Minibinder against a Hyphomicrobiales L,D-transpeptidase: interface notes

This site poses a mixed chemical problem: tryptophans, prolines and other nonpolar side chains lie close to arginines, glutamates and a loop rich in polar groups, so a binder must match grease and charge within a short distance. The target is an L,D-transpeptidase from Hyphomicrobiales, a member of an enzyme family that crosslinks peptidoglycan in bacterial cell walls. The binder is a small protein of three helices. All structures and binding outcomes described here were computed; none was measured.

Target sequence: MIRTSRRQFLGLSALAPLAATAACTQTPPPESAAPPITLAPPRSQSPLRAGTMPFGPEPRFPPFEEMYATKRDGGFTIPAIPYERVPERYLRQVVRDTTREAPGTVVVDTRQHFLFLALGNGNAIRYGVGLGRAGFEWSGRAEVGARRRWPRWFPPDEMIDREPELERYRASDKDGDNVWEGGMDPGITNPLGARALYIYQDGKDTLYRLHGNPQWTSIGQSVSSGCVRLMNQDVIDLYSRVPEGTPIVVR

Starting binder: DRAEAIEAMDKLFLMAFVLNQKKLTPEQLERAREIYKRAKEIAEKDPDAGILFEIGEEEFLEGLKKNE

The predicted pose of the binder on its target:
């Protein structure tokens, strides 16, 4: 005897702001042609040679005005960030490395709303982040499992259940080969923005993401669960430096 | 309040994103217009939200036109 005792939550807010939270907790967009080469456990999570920077020379960032100017990327025009309205500590810059992690490691400081990339020369790149309210209060080690430029966004199942017209966007493993169909096309207002880096632990998707977002006012805030938001100009920079298998430490 | 402004702009952006990709029912469109109205009210009181609202408004109105 099987009962379908589903509680109906007929909230007209199914398309609502929890979707940014839900985007962080959804199954990652399937890689349409991807060989799963990075799903192997990254045994050498810090295989960096002594005395070398894993990502080339230390970056020389341009002035903030140029760094956060309007940017054309992937066929989209990313609006400029009004960087003078963002506290300077959250603007991308090179700082002294206080992470105590191996070069090439990403450290998310959930208390101070920073993301650090250790460079291995005594310095790190510091990015400002917006954080999930409750879903990122754990600490631990993980890795980048997958990466996407201009990711498709998959509505959460709960949203689709309330909005039947969204069914065509539901993630579907139609052929059983882990090549998912569905999702919504990328765009400037895409909850994941210009880039997503998918956080894995022990070969499994944690449903946490490092991702872009147009909402620069959320930098330095804890606004949703399960996500690390960066300004789009910053996540594009981070993405260029952080391959699959990169170690992540959340503190 | 800051959290409310962030939430309102996030709602506006998501609604604009969805509107540009599918047709909504009249009831859903009414809800979308309520989200837009709330975001506009906040944008009038918060200059930072106002900058974001200009971006979200452009995308929202474009999506609304596609729904009509």

The target's Trp153, Trp216, Met184 and Pro191 offered nonpolar surface. Its Arg85, Arg168 and Arg229 carried positive charge, Glu163 and Glu165 negative charge, and the loop from Met184 to Pro191 exposed polar backbone. The starting binder was the first template. A mutant replaced it only if predicted to bind better, and each mutant was compared with the template of the moment.

1. The first mutant carried Phe13Ile, on helix 1. By the model it was far less likely to bind. Phe13 had packed against the target's Thr189 and Pro214, whereas the mutant gave no reliably placed complex, so there were no new contacts to compare. Isoleucine is smaller and lacks the aromatic ring, which may have left this spot poorly filled. The template stayed as it was.

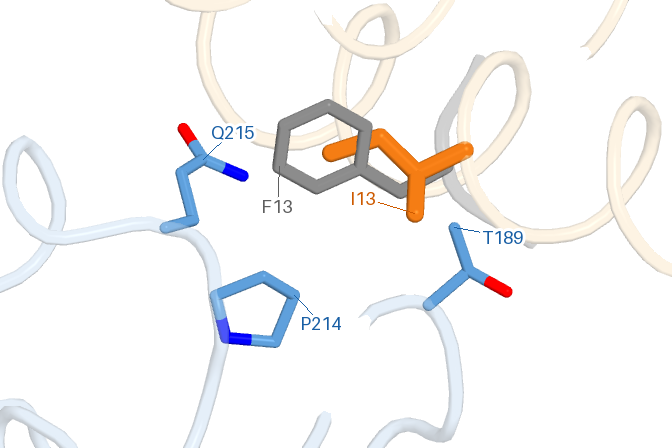
Phe13Ile near the target's Thr189, Pro214 and Gln215, with the old side chain in gray, the new one in orange and the target's residues in blue. These views use one predicted model apiece and draw its polar contacts as dashes; only those that persist from model to model count as bonds in the text.

2. Next came Glu7Asp + Phe17His, both on helix 1. The model rated this pair more likely to bind, and both swaps entered the template. Residue 7 had no steady target contact before or after. Phe17 had packed on the target's Trp153, Pro191 and the loop between them in space, including Met184 and Asn190, with its backbone hydrogen-bonded to Thr189. His17 kept packing on Met184, Thr189 and Asn190, while its side chain hydrogen-bonded to Thr189 and to the backbone of Asp185. A polar ring probably suited this loop, though the pair was never split. The binder's Glu59 also gained a hydrogen bond to Thr189.

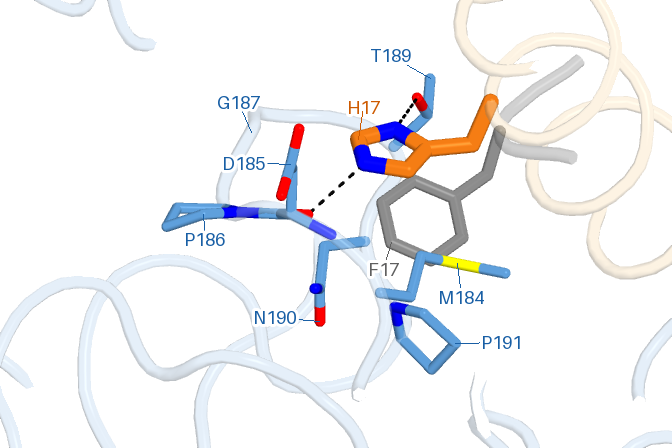
Phe17His beside the target's loop residues Met184, Asp185, Pro186, Gly187, Thr189, Asn190 and Pro191.

3. Glu59Gln, on helix 3, was tried on that new template. The mutant was predicted more likely to bind, so Gln59 was carried forward too. Both side chains packed on the target's Thr189 and hydrogen-bonded to it, so the contacts do not explain the gain. The swap did remove a negative charge, which may have mattered.

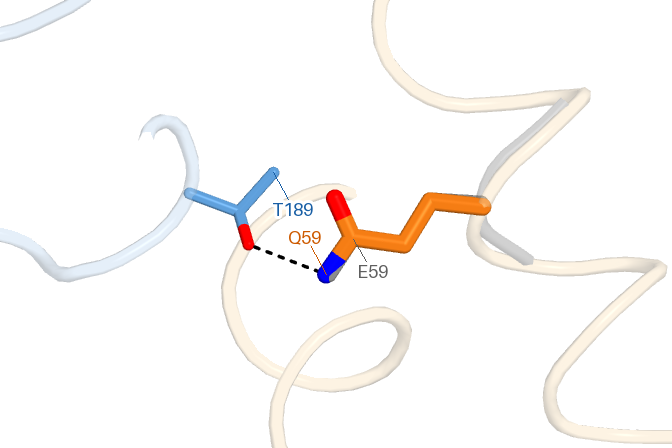
Glu59Gln at the target's Thr189.

4. With Asp7Tyr, on helix 1, the mutant was about as likely to bind as the template, by the model. Neither side chain made a steady target contact, which fits the flat result. The binder's Lys11 gained a salt bridge with the target's Glu163, with no visible benefit. Asp7 was kept.

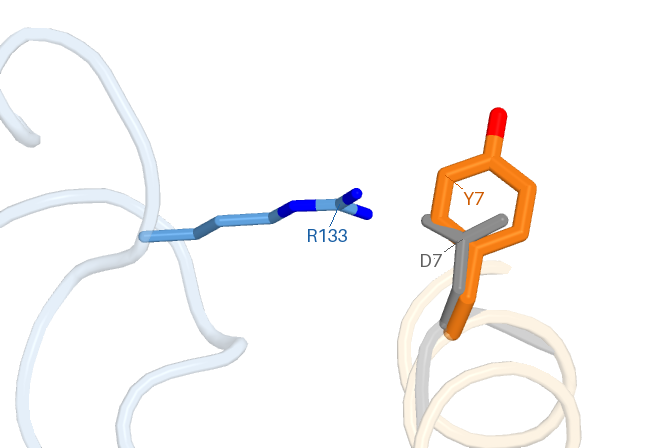
Asp7Tyr, with the target's Arg133 drawn nearby.

5. Asp10Leu, on helix 1, made binding less likely in the model's estimate. Asp10 had formed a salt bridge with the target's Arg229 and a hydrogen bond to Gln215; Leu10 packed on Pro191 instead. His17 also lost its packing on Gly187 and Thr189. Leucine cannot pair with a positive charge, the likeliest reason for the drop. The template did not change.

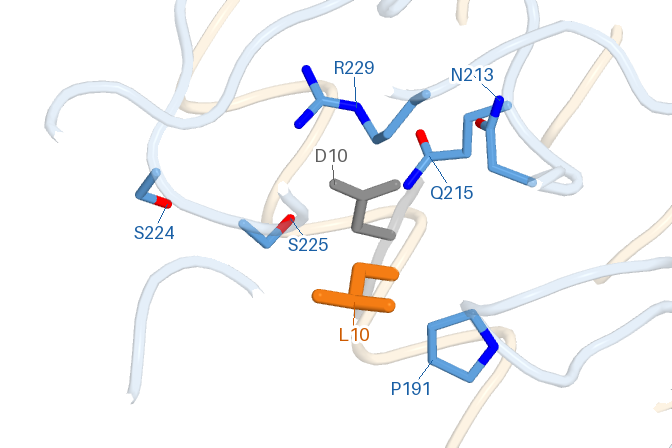
Asp10Leu near the target's Pro191, Asn213, Gln215, Ser224, Ser225 and Arg229.

6. Ile6Thr + Lys22Arg joined a swap on helix 1 to one in the loop after it. Predicted binding was less likely than for the template, which stood. Ile6 had packed on the target's Gln215, Thr217, Ser218, Gln221 and Val223; Thr6 kept its backbone hydrogen bond to Gln215 but packed on Val223 alone. Arg22 still packed on Arg168, a like charge, and gained a hydrogen bond to the backbone of Glu165. The smaller, more polar threonine may have cost nonpolar contact, but the two swaps were not separated.

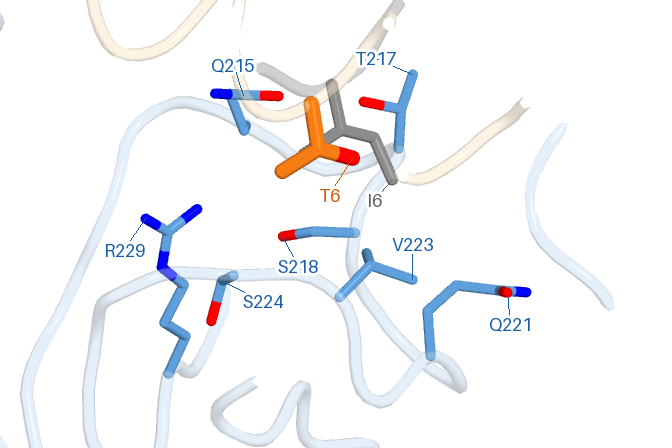
Ile6Thr among the target's Gln215, Thr217, Ser218, Gln221, Val223, Ser224 and Arg229.

7. Gln21Asp + Leu52Ile changed helix 1 and helix 3 together. The model saw no real difference from the template, so neither swap was kept. Gln21 had contacted the target's Tyr169 and Asp185; Asp21 kept the hydrogen bond to Tyr169, lost Asp185 and packed on Arg168. That opposite charge may have offset the loss. Ile52, as nonpolar as leucine, still packed on Gln215, Trp216 and Thr217.

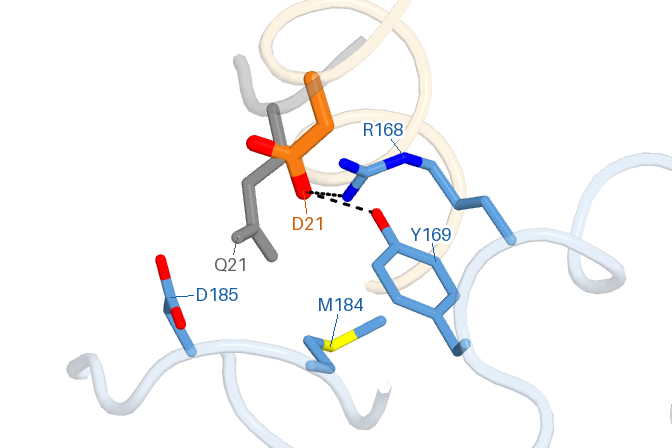
Gln21Asp near the target's Arg168, Tyr169, Met184 and Asp185.

8. Ile55Gly, on helix 3, came out far less likely to bind, by the model. Ile55 had packed on the target's Pro79, and Gly55 had no steady contact. His17 lost its hydrogen bond to the backbone of Asp185, while Lys11 gained a salt bridge with Glu163. Losing one nonpolar contact seems small for such a large drop; glycine also tends to loosen helices, which may have added to it. Ile55 remained.

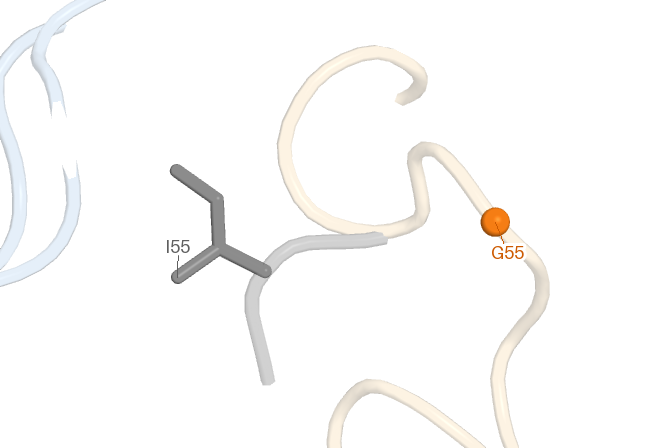
Ile55Gly with the old binder laid onto the new pose; no target residue lies close enough to be drawn.

9. Arg31Glu, on helix 2, reversed a charge. The mutant was predicted about as likely to bind as the template, which was retained. Arg31 had made salt bridges with the target's Glu163 and Glu165, whereas Glu31 sat near the like charge of Glu165 and packed on the target's Phe9. On charge alone a loss would be expected, so the contacts do not explain the result.

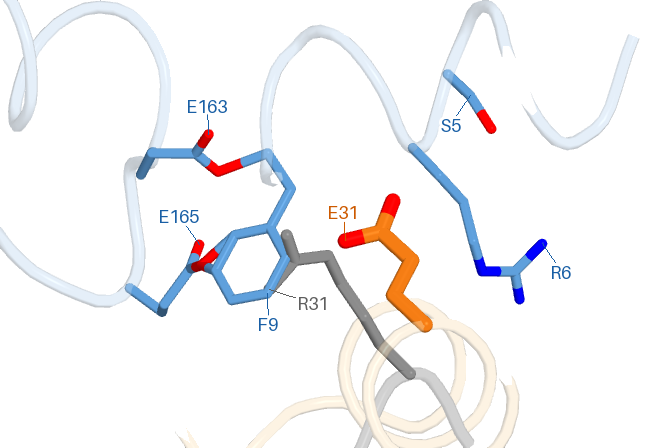
Arg31Glu near the target's Ser5, Arg6, Phe9, Glu163 and Glu165.

10. Leu14Asp + Lys22Gln again paired helix 1 with the loop after it. The model made this mutant far less likely to bind, and the template held. Leu14 had packed on the target's Leu166, Met184 and Pro191; Asp14 lost all three and lay near Glu163, a like charge. Gln22 still packed on Arg168. A charge in a nonpolar pocket is the probable cause, although Lys22Gln was not tested apart.

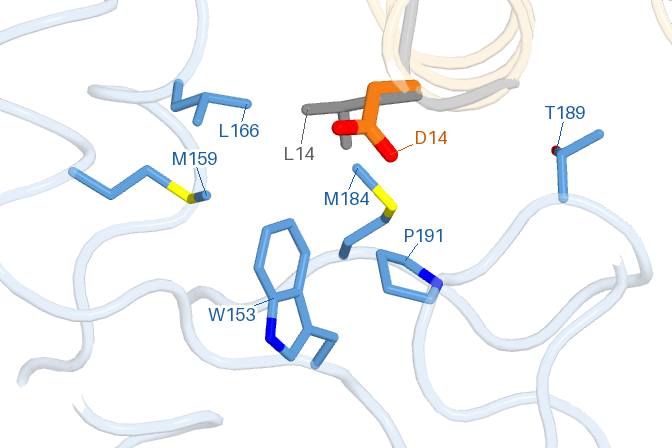
Leu14Asp among the target's Trp153, Met159, Leu166, Met184, Thr189 and Pro191.

11. Ala5Arg + Gln28Leu altered helix 1 and helix 2. Predicted binding was essentially level with the template, and neither swap was adopted. Ala5 had made only a marginal contact with the target's Gln215, which Arg5 lost. Gln28 had packed on Glu165, and Leu28 packed on both Pro164 and Glu165. Little contact was at stake at either position, which may be why little changed.

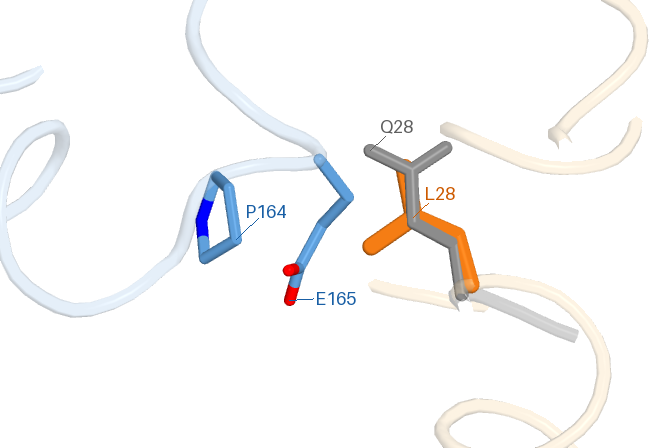
Gln28Leu beside the target's Pro164 and Glu165.

12. Ala3Val, near the start of helix 1, left the mutant about as likely to bind, by the model. Both side chains packed on the target's Val223. The extra bulk of valine brought no new contact, in keeping with the even outcome. Ala3 stayed.

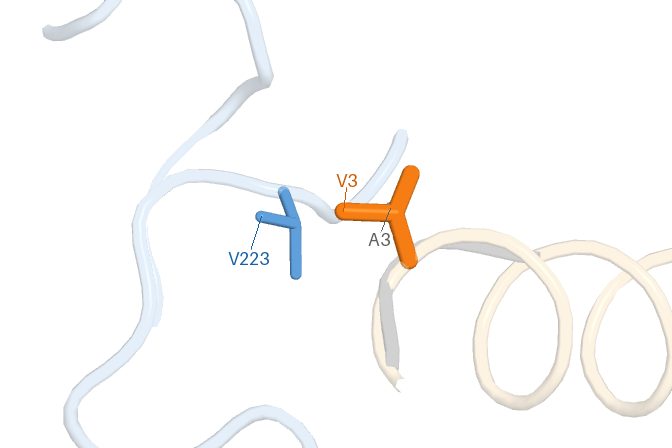
Ala3Val at the target's Val223.

13. Val18Ala + Leu52Tyr changed helix 1 and helix 3. This mutant was far less likely to bind, according to the model, and was dropped. Val18 had packed on the target's Tyr169; Ala18 made a backbone hydrogen bond there instead. Leu52 had packed on Gln215, Trp216 and Thr217, while Tyr52 lost the last two, packed on Pro214 and hydrogen-bonded to the backbone of Gln215. Gln21 also lost its contacts with Tyr169. Reduced nonpolar packing may be to blame, but the share of each swap is unknown.

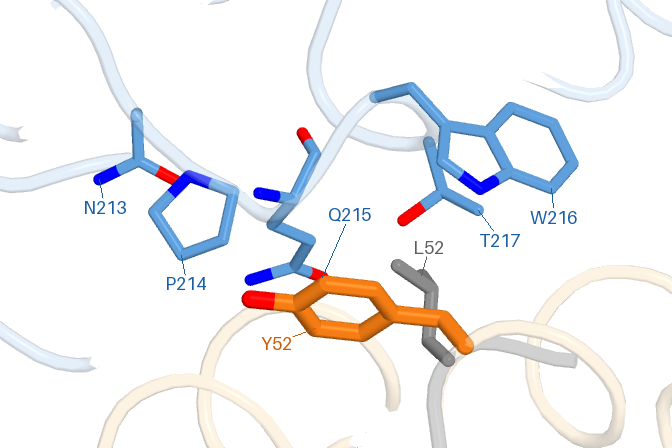
Leu52Tyr near the target's Asn213, Pro214, Gln215, Trp216 and Thr217.

14. Val18Gln + Leu52Met touched the same two positions. Again by the model, binding became far less likely, and the template was unchanged. Gln18 still packed on the target's Tyr169, and Met52 still packed on Gln215, Trp216 and Thr217. Met15 and Gln28 lost their packing on Glu165, and Gln21 its hydrogen bond to Tyr169. These modest losses do not account for so large a drop.

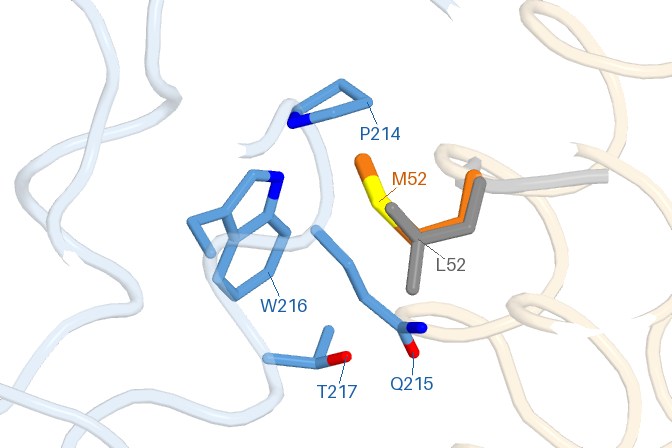
Leu52Met near the target's Pro214, Gln215, Trp216 and Thr217.

15. Val18Asn, on helix 1, tested that position alone. The mutant was less likely to bind than the template, by the model. Asn18 still packed on the target's Tyr169 and added hydrogen bonds to Tyr169 and Arg168, while Gln21 lost its own to Tyr169. The new bonds did not pay, perhaps because a polar side chain suits the face of an aromatic ring less well than valine does. Val18 was kept.

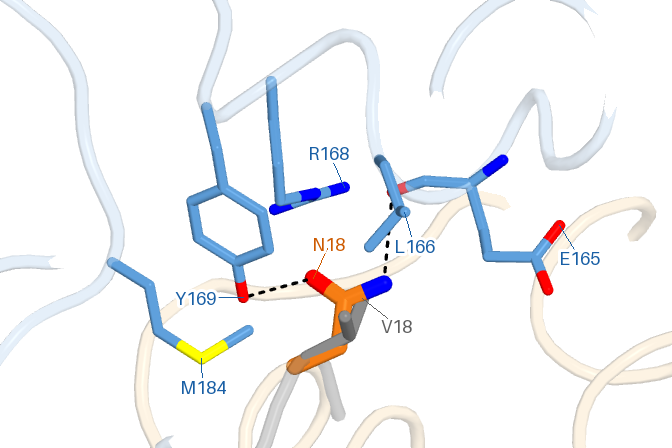
Val18Asn among the target's Glu165, Leu166, Arg168, Tyr169 and Met184.

16. Gln28Ala, on helix 2, gave a mutant the model could hardly tell from the template. Both side chains packed on the target's Glu165. Leu24 gained packing there as Met15 lost it, and Gln21 lost its hydrogen bond to the backbone of Asp185. The side chain at 28 probably contributed little. Gln28 stayed.

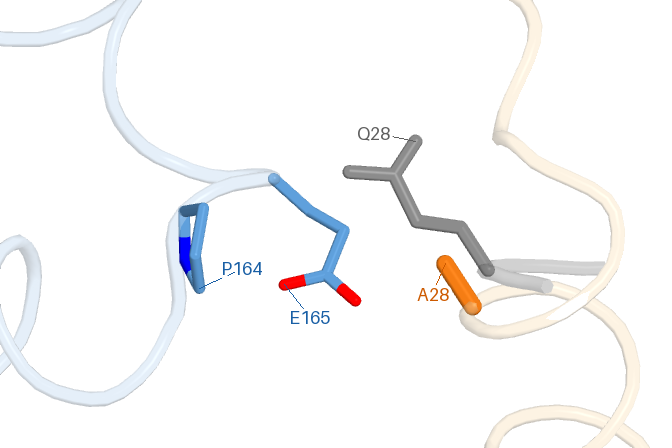
Gln28Ala beside the target's Pro164 and Glu165.

17. His17Lys, on helix 1, produced no clear change in predicted binding, and His17 stayed in the template. His17 had bonded to the target's Thr189 and the backbone of Asp185. Lys17 kept the Asp185 bond, added one to the backbone of Pro186 and still packed on Met184, but lost Gly187, Thr189 and Asn190. Both side chains are polar and can hydrogen-bond, which may be why they ranked alike.

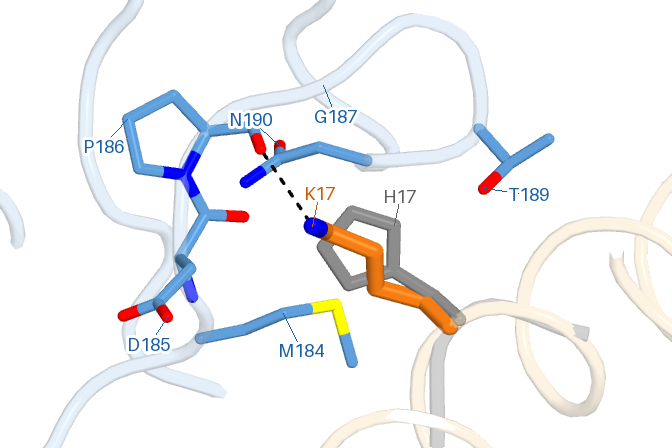
His17Lys at the target's Met184, Asp185, Pro186, Gly187, Thr189 and Asn190.

The overall best was therefore the template set by the third mutant: the starting binder with Glu7Asp + Phe17His + Glu59Gln. By the model it was far more likely to bind than the starting design, with a confidently placed interface.

Best design: DRAEAIDAMDKLFLMAHVLNQKKLTPEQLERAREIYKRAKEIAEKDPDAGILFEIGEEQFLEGLKKNE

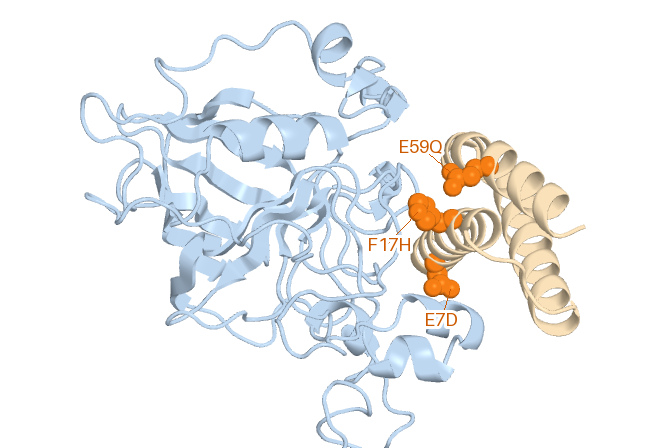
The whole complex, target in pale blue and binder in pale orange, with the side chains that differ from the start as orange spheres.

What this target wants from a binder, as far as the predictions go, is a nonpolar core on helices 1 and 3 with polar groups placed around it. They favored an aromatic side chain at 13, against the target's Thr189 and Pro214, and a branched nonpolar one at 55, by Pro79, where glycine is to be avoided. Valine was favored at 18, against Tyr169: asparagine alone did worse, and alanine and glutamine fell in pairs with changes at 52. Position 52 itself seemed to accept leucine or isoleucine; tyrosine and methionine there remain in doubt for the same reason. Large nonpolar side chains also looked best at 6 and 14, though both were tested only alongside changes at 22, whose own effect is unknown.

Charge counted most clearly at 10, where an acid facing Arg229 was favored over leucine. At 17, by the polar loop, histidine arrived with a gain shared with Glu7Asp, and lysine served about equally well. At 59, neutral glutamine was favored over glutamate beside Thr189. Positions 3, 7, 28 and 31 tolerated the swaps tried, so they look like places to adjust other properties. Asp48, by Arg85, and Ile51, by Pro82 and Trp216, appear in the modelled interface but were never varied, so their importance is still open.